Substitutions in a minibinder against a glutaredoxin domain-containing protein

The target is a glutaredoxin domain-containing protein from sulfur-oxidizing symbionts, with the sequence MNGQEEKTAKVVIYTTQQCKHCRQAKAWLKQHGVPFLDFDVGKPNKIQKKFFSIGGRSVPMFVVGEQQLTGFNPNKLKDFLSRSGLIPSPR

The starting binder, an 81-residue miniprotein, is SRLRIKRLLRRAKRLAKQLGDTEAAKVFQMFGEGDGWSIYDVEGMLSVVEQMMRNFAMSDAQREEGESIAAELKEVIAEMQ

This is the structural model for those sequences.
Amino acid sequence: MNGQEEKTAKVVIYTTQQCKHCRQAKAWLKQHGVPFLDFDVGKPNKIQKKFFSIGGRSVPMFVVGEQQLTGFNPNKLKDFLSRSGLIPSPR
Amino acid sequence: SRLRIKRLLRRAKRLAKQLGDTEAAKVFQMFGEGDGWSIYDVEGMLSVVEQMMRNFAMSDAQREEGESIAAELKEVIAEMQ
């Protein structure tokens, strides 16, 4: 009996409310069926502290496991997710 | 209160682990290691609970627990305003 143990939201995206590229990034993820966890770092809370502690400097920043990608570029994001095993690699 | 929030964080972390949401579980653990929370922290907790519930299939009992946790966090936010 296989559990549904995998197809989970494994992409974290760090964002702020007034971030055009963050909105574009989340729209891209939704359009491509990639579930994600959106951590708002625009307020002084412990999530913001975590963001800085892992080297965060600007948004959006994507995290999968130990891998990070800063900035939204659709081709780079697609490659990043493919290398991380979250979407199929074309080749 | 601090005790109420700590109990909510334990419940939320347990639910996240049941669902296999490792990133949410890490966040609830991180919040639980703190010694005080602003309204912005509690809003962050609520956001993660709500996102977890959207991202994962849940049993009826798990959904009820998640909804209960979210409702209590909303009450805490209202009390802090």

The site on the target includes strand residues Val12 and Phe36 to Phe39, a loop running from Lys43 to Asn45, and helical residues Lys46, Ile47 and Lys50. Target Thr8 and Lys10 lie in a loop at one edge. The binder faces this surface with its second and third helices and nearby loops. All structures and binding effects described here come from prediction, not experiment.

Each mutant of the binder is compared with the reference, the best design so far, which is initially the starting sequence.

The first mutant combines Y40L and G44N in helix 3. Tyr40 rests against target Lys43 and Pro44 and forms a backbone hydrogen bond with Asn45, while Gly44 grazes target Ile47. Predicted binding is much weaker. No reliable complex emerges, perhaps because leucine lacks the broad aromatic face or asparagine needs more room than glycine leaves.

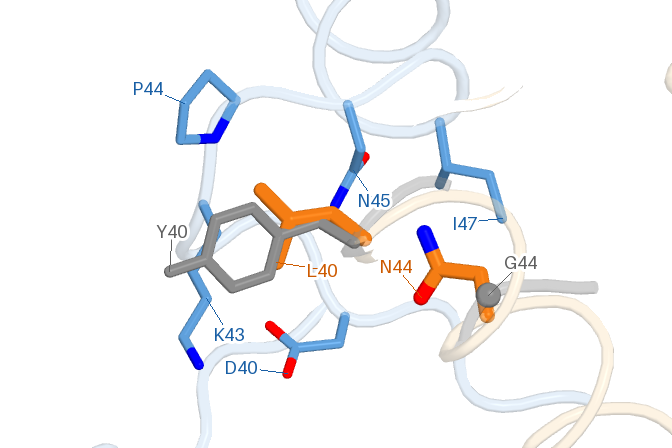
Y40L and G44N near target Lys43, Pro44, Asn45 and Ile47, with old side chains in gray, new ones in orange and target residues in blue. Dashes in these pictures mark polar contacts in a single prediction; the text goes by what most predictions agree on, which may be fewer bonds.

M30R and F56W alter opposite ends of the interface. Met30, in helix 2, lies against target Lys46, Ile47 and Lys50, and loop residue Phe56 touches target Thr8. The pair is expected to hurt badly, and the binder cannot be placed with confidence. Arginine would bring positive charge between two lysines, although the bulkier tryptophan may also contribute.

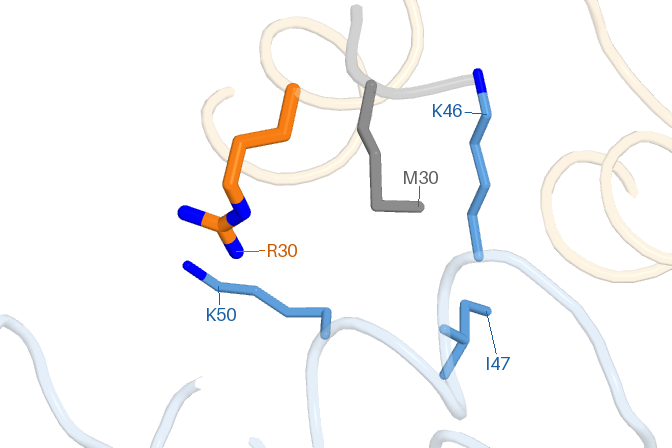
M30R beside target Lys46, Ile47 and Lys50.

In helix 2, A24L replaces an alanine that skims target Leu37, and F31H replaces a phenylalanine lying against target Lys46 and Ile47. Predicted affinity is essentially unchanged, so the reference stays. Leu24 meets target Leu37 more fully and His31 keeps the old ring's partners. Binder Glu23 loses target Val12, and binder Asp41 loses its salt bridge to Lys46, so gains and losses may cancel.

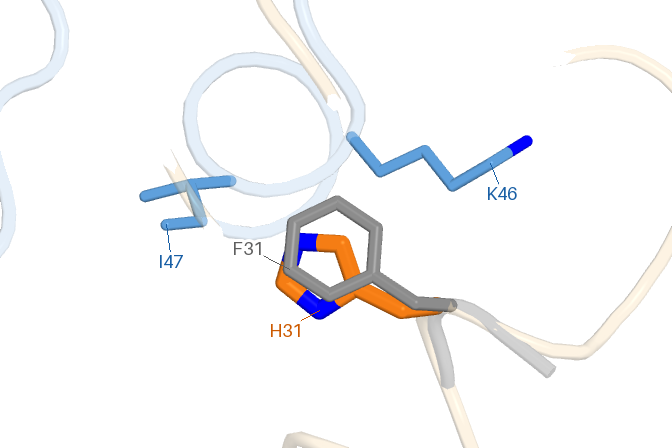
F31H beside target Lys46 and Ile47.

The next mutant carries V27T and D41S. Val27, in helix 2, contacts target Phe39. Asp41, in helix 3, touches target Asn45 and holds Lys46 through both a salt bridge and a hydrogen bond to its backbone. The modelled interaction gets weaker. The binder adopts a different pose, with Thr27 only brushing target Leu37 and Ser41 bonding to the backbone of target Asp38. Losing a nonpolar contact and a charged anchor together plausibly lets it shift.

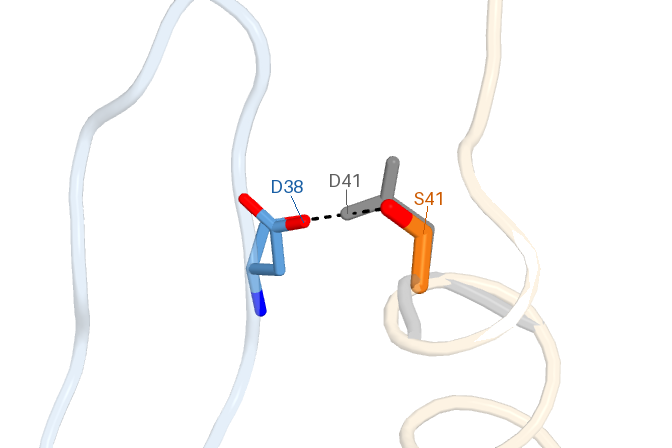
D41S near target Asp38, with the old binder laid onto the new pose.

A24K puts a charge at the alanine near target Leu37, and D41Y replaces the aspartate that engages target Asn45 and Lys46. This mutant is far inferior by the score and has no dependable pose. Tyrosine cannot pair with a lysine as a compact carboxylate does, and the added lysine may suit a leucine neighbour poorly.

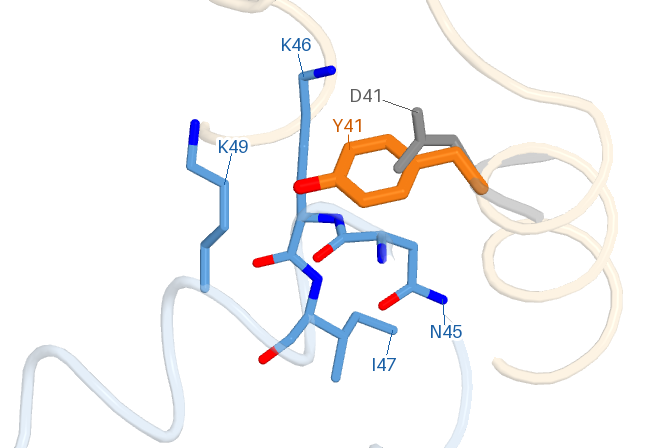
D41Y near target Asn45, Lys46 and Ile47, with the mutant laid onto the reference pose.

M30S shortens the methionine spanning target Lys46, Ile47 and Lys50. Its partner, Q51D, changes a helix 3 glutamine that lies along target Leu37 and Asp38 and hydrogen-bonds to the Asp38 backbone. Predicted affinity is much lower. Ser30 scarcely reaches target Lys46, and Asp51 keeps only the hydrogen bond. Binder Asp21 gains target Leu37, but binder Trp37 and Asp41 no longer nestle against Lys46. Lost packing, and an acid placed beside target Asp38, are likely costs.

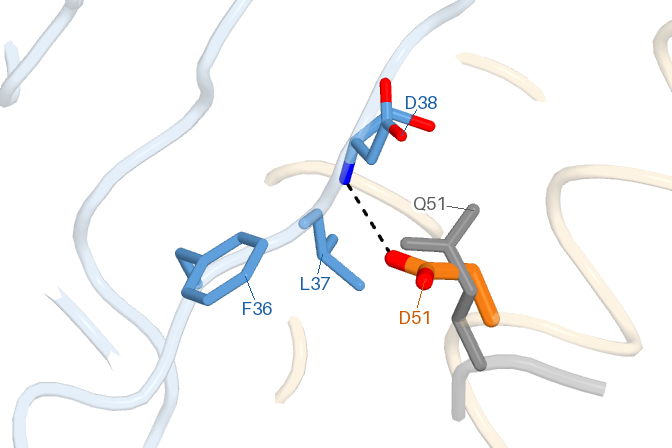
Q51D beside target Phe36, Leu37 and Asp38.

Q51R lengthens the same glutamine, while N55V removes a helix 3 amide that bonds to the backbone of target Phe36. Predicted binding weakens sharply. Arg51 keeps the glutamine's contacts and adds target Phe39, which binder Glu23 also reaches, and Val55 touches target Lys10 and Leu37. However, valine has no side-chain hydrogen bond to offer, and binder Trp37 and Asp41 again lose packing with target Lys46. The new contacts apparently do not compensate.

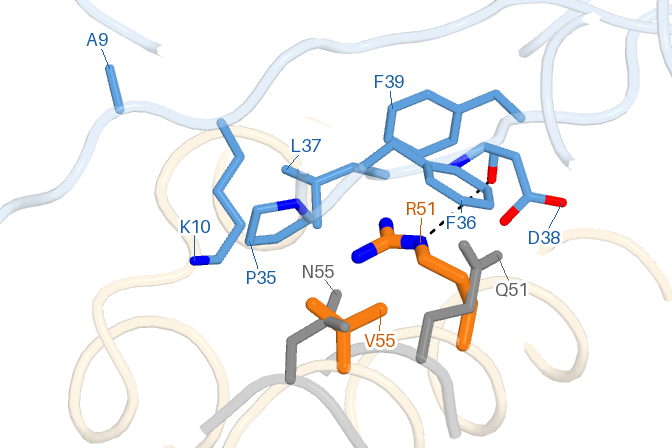
Q51R and N55V near target Lys10 and Phe36 to Phe39.

E23D trims a helix 2 glutamate touching target Val12, and F31M replaces the ring against target Lys46 and Ile47. The modelled interaction stays about level, and neither substitution is kept. Both new residues retain the old partners, suggesting some latitude in shape. Binder Asp21 gains a salt bridge to target Lys10, which may offset binder Met30 slipping away from Ile47 and Lys50.

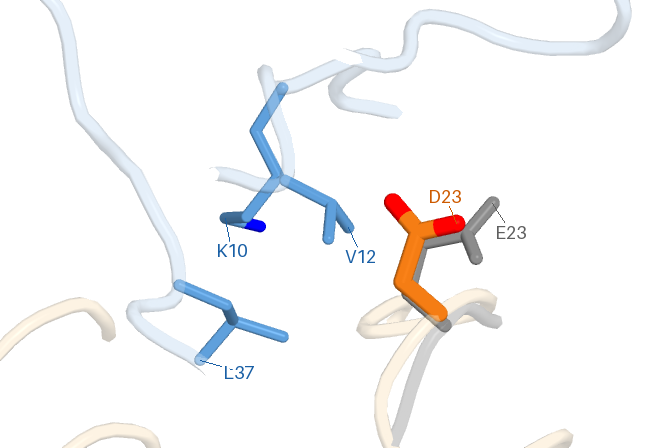
E23D near target Lys10, Val12 and Leu37.

M30G removes the side chain lying across target Lys46, Ile47 and Lys50, and S38D changes a loop serine at the fringe of target Pro44. Predicted binding is far weaker, with no trustworthy docking. Glycine offers little packing surface and tends to destabilize helices, though the effect of the new aspartate cannot be separated.

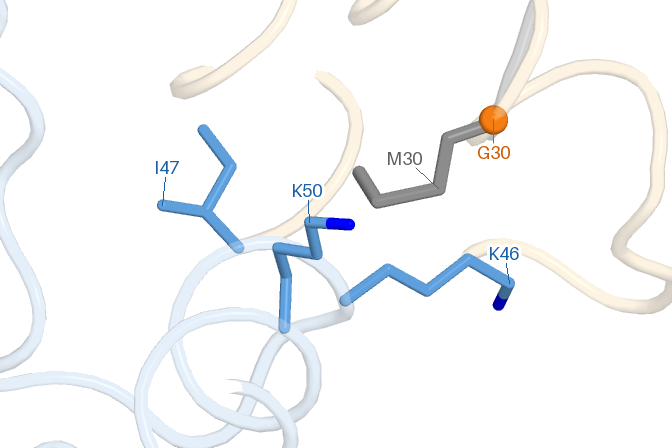
M30G near target Lys46, Ile47 and Lys50, with the mutant laid onto the reference pose.

E23V and F56D replace the glutamate against target Val12 and the phenylalanine against target Thr8. Predicted affinity is higher, and this mutant becomes the reference. Val23 settles against target Leu37, a reasonable nonpolar match, while Asp56 has no stable partner. Binder Asp21 now touches target Lys10 and forms a salt bridge with it, although binder Asn55 loses its bond to Phe36. The gain may reflect a better fit along this edge, but neither substitution can be credited alone.

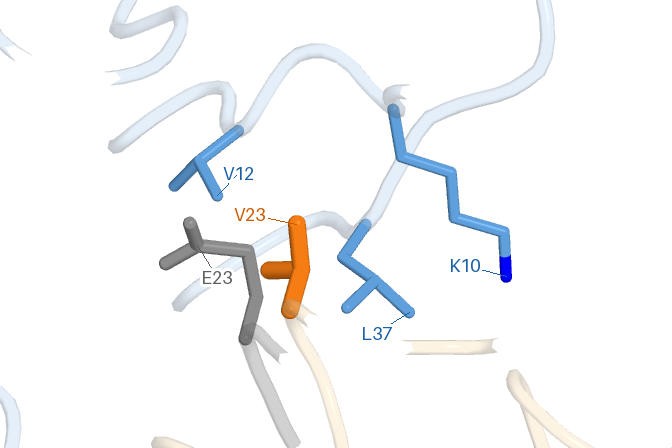
E23V near target Lys10, Val12 and Leu37.

On this background, Y40I and D41R change the neighbours that grip the target from Lys43 to Lys46. The modelled interaction gets much weaker, and no convincing complex forms. Arginine turns an attraction to target Lys46 into a probable repulsion, while isoleucine removes the aromatic ring.

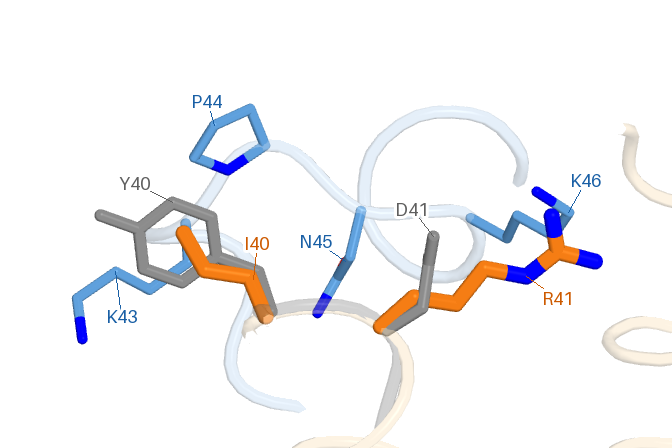
Y40I and D41R near target Lys43 to Lys46, with the mutant laid onto the reference pose.

G20P alters a loop glycine lightly contacting target Thr8, and Y40L replaces the tyrosine against target Lys43 and Pro44. The result is greatly inferior by the score. Yet Pro20 makes a backbone hydrogen bond to target Thr8, Leu40 preserves the tyrosine's contacts, and binder Asp41 merely loses its packing with Asn45. These contacts hardly explain the drop. Proline may strain the loop, or leucine may cover its partners less well.

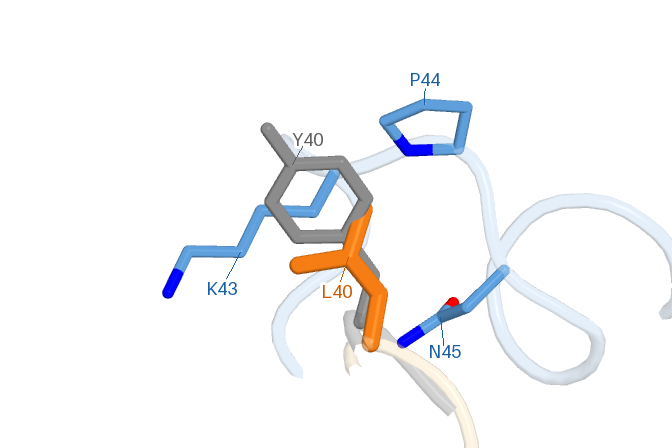
Y40L beside target Lys43, Pro44 and Asn45.

Y40W and D41P revisit the tyrosine beside target Pro44 and the aspartate bound to target Lys46. Predicted affinity falls steeply, and the binder's position is uncertain. Proline removes the carboxylate and may distort helix 3, so this mutant says little about whether tryptophan alone would fit.

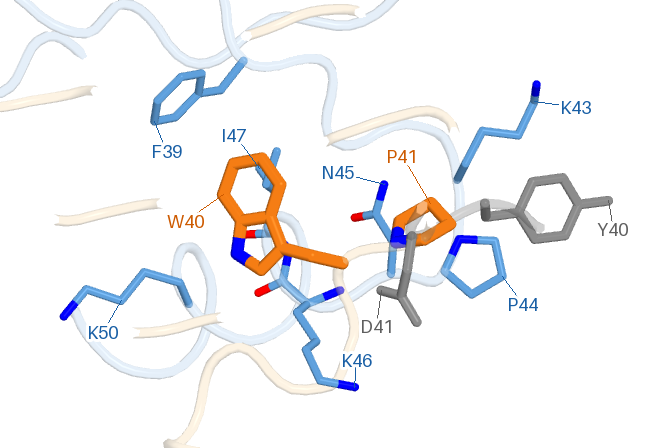
Y40W and D41P near target Lys43 to Ile47, with the mutant laid onto the reference pose.

G44A adds a methyl group where glycine grazes target Asn45 and Ile47. N55Q lengthens an asparagine that now has no consistent target partner. Predicted binding is stronger, and both substitutions pass into the reference. Gln55 hydrogen-bonds to target Lys10 and the Phe36 backbone, and binder Asp56 gains a salt bridge to Lys10, while binder Tyr40 loses its backbone bond to Asn45. The longer amide probably helps organize this polar cluster. Ala44 remains a marginal contact but may steady the helix.

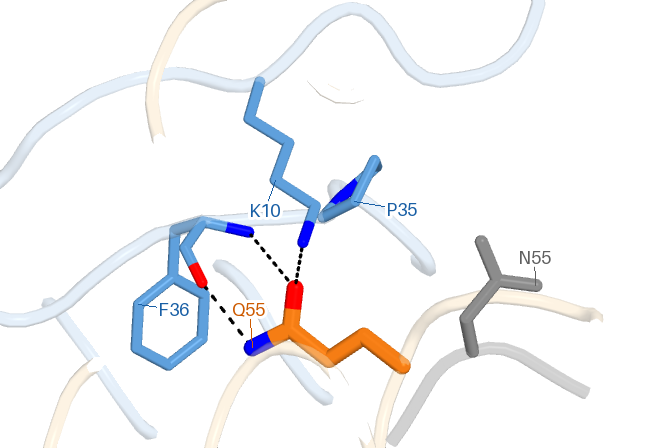
N55Q beside target Lys10, Pro35 and Phe36.

Y40L is now paired with Q51N, changing the residues against target Lys43 and Pro44 and against target Leu37 and Asp38. The combination is expected to hurt severely. Leu40 keeps its partners, but Asn51 retains only the bond to the target Asp38 backbone, and binder Gln55 loses its bond to Lys10. New contacts from binder Val23 to target Val12 and binder Ala44 to target Ile47 seem unable to make up for the smaller side chains.

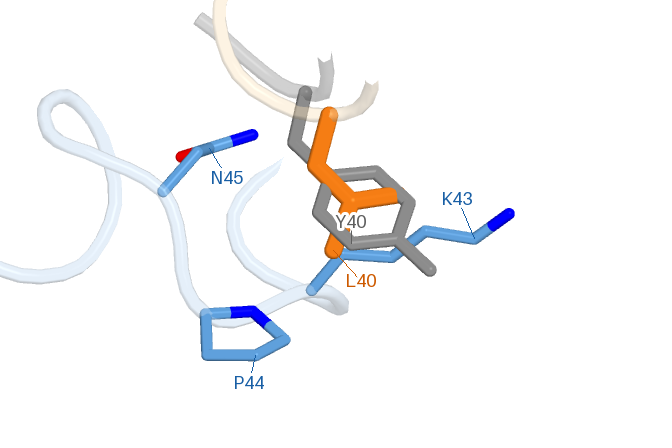
Y40L near target Lys43, Pro44 and Asn45.

D21E extends the loop aspartate that touches and pairs with target Lys10, and A24L enlarges the alanine near target Leu37. Predicted binding hardly moves, and the reference stands. Glu21 keeps the salt bridge but not the packing. Leu24 contacts target Leu37 as binder Gln51 loses it, and binder Asp41 loses its salt bridge to Lys46. Leucine again seems to trade one contact for another.

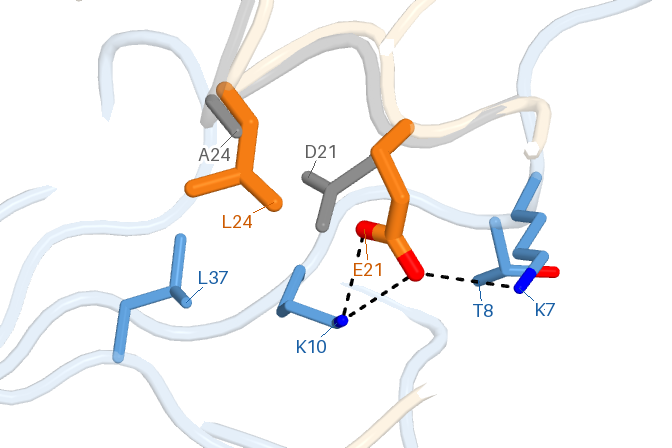
D21E and A24L near target Thr8, Lys10 and Leu37.

G20S changes the glycine whose backbone now bonds to target Thr8, and Q51N shortens the glutamine along target Leu37 and Asp38. Predicted affinity is lower. Ser20 makes no lasting contact, binder Asp21 loses packing with target Lys10, and Asn51 again keeps only its hydrogen bond. Binder Val23, Val27 and Ala44 gain target Phe39, Ile47 and Asn45, respectively. The loss is milder than when Q51N accompanies Y40L, which hints that the tyrosine matters.

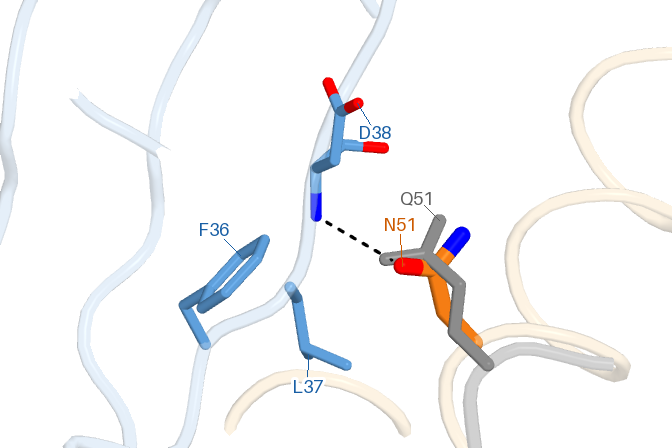
Q51N beside target Phe36, Leu37 and Asp38.

G20R replaces the glycine bonded to target Thr8, and F31H changes the ring against target Lys46 and Ile47. The modelled interaction gets far weaker, with no credible pose. Histidine is tolerated in an earlier mutant, so suspicion falls on arginine, which may disturb the loop or repel target Lys10. The backgrounds differ, however, so this remains an inference.

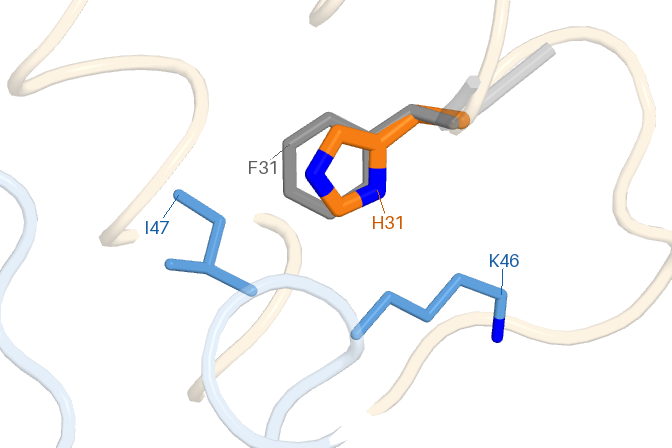
F31H near target Lys46 and Ile47, with the mutant laid onto the reference pose.

A44H and V48F enlarge helix 3 residues that lightly touch the target, Ala44 at Asn45 and Ile47 and Val48 at Phe39. Predicted binding is much weaker, and no well-defined complex results. One or both rings probably crowd the interface, so a light contact need not mean there is space to fill.

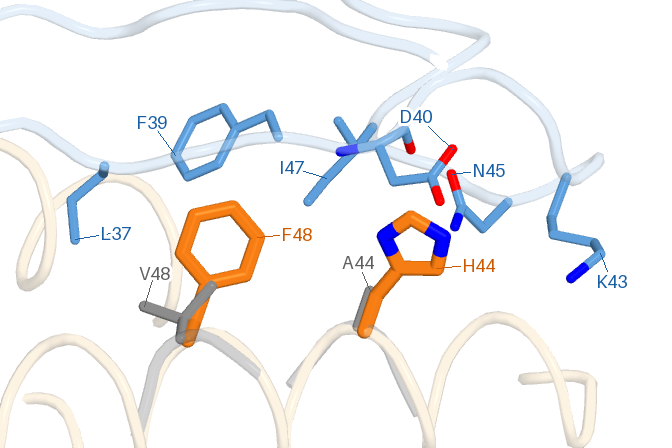
V48F and A44H near target Leu37, Phe39, Asn45 and Ile47, with the mutant laid onto the reference pose.

The best design carries E23V, G44A, N55Q and F56D. It is far superior to the start by the score, and its interface is predicted with confidence. Its sequence is SRLRIKRLLRRAKRLAKQLGDTVAAKVFQMFGEGDGWSIYDVEAMLSVVEQMMRQDAMSDAQREEGESIAAELKEVIAEMQ

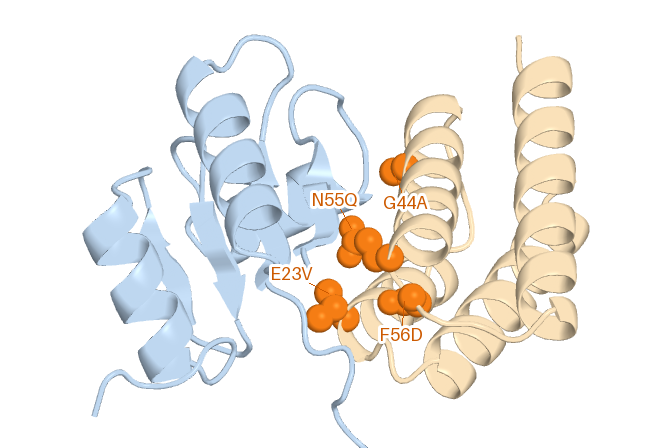
The final complex, with the target in pale blue, the binder in pale orange and side chains that differ from the start as orange spheres.

Against this target, the predictions favor a binder that surrounds target Lys46 and its neighbours. Binder Met30 supplies a long nonpolar side chain, Phe31 and Trp37 add packing, Gly36 offers a backbone hydrogen bond, and Tyr40 covers target Lys43 and Pro44. Position 31 can accept methionine or histidine in some settings. A compact acid is favored at binder position 41, although its salt bridge can lapse without a net penalty.

Along the target strand, the preferred binder has valines at 23 and 27 against Leu37 and Phe39, with glutamines at 51 and 55 reaching the backbone of Asp38 and Phe36. Acids at binder positions 21 and 56 complement target Lys10, and glycine at 20 suits the loop beside target Thr8.

The predictions disfavor positive charge facing the target's lysines, truncation of binder Met30 or Gln51, replacement of binder Gly20, Tyr40 or Asp41, and bulky side chains at 44 and 48. Because every mutant carries a pair of substitutions, these single-position preferences are inferences.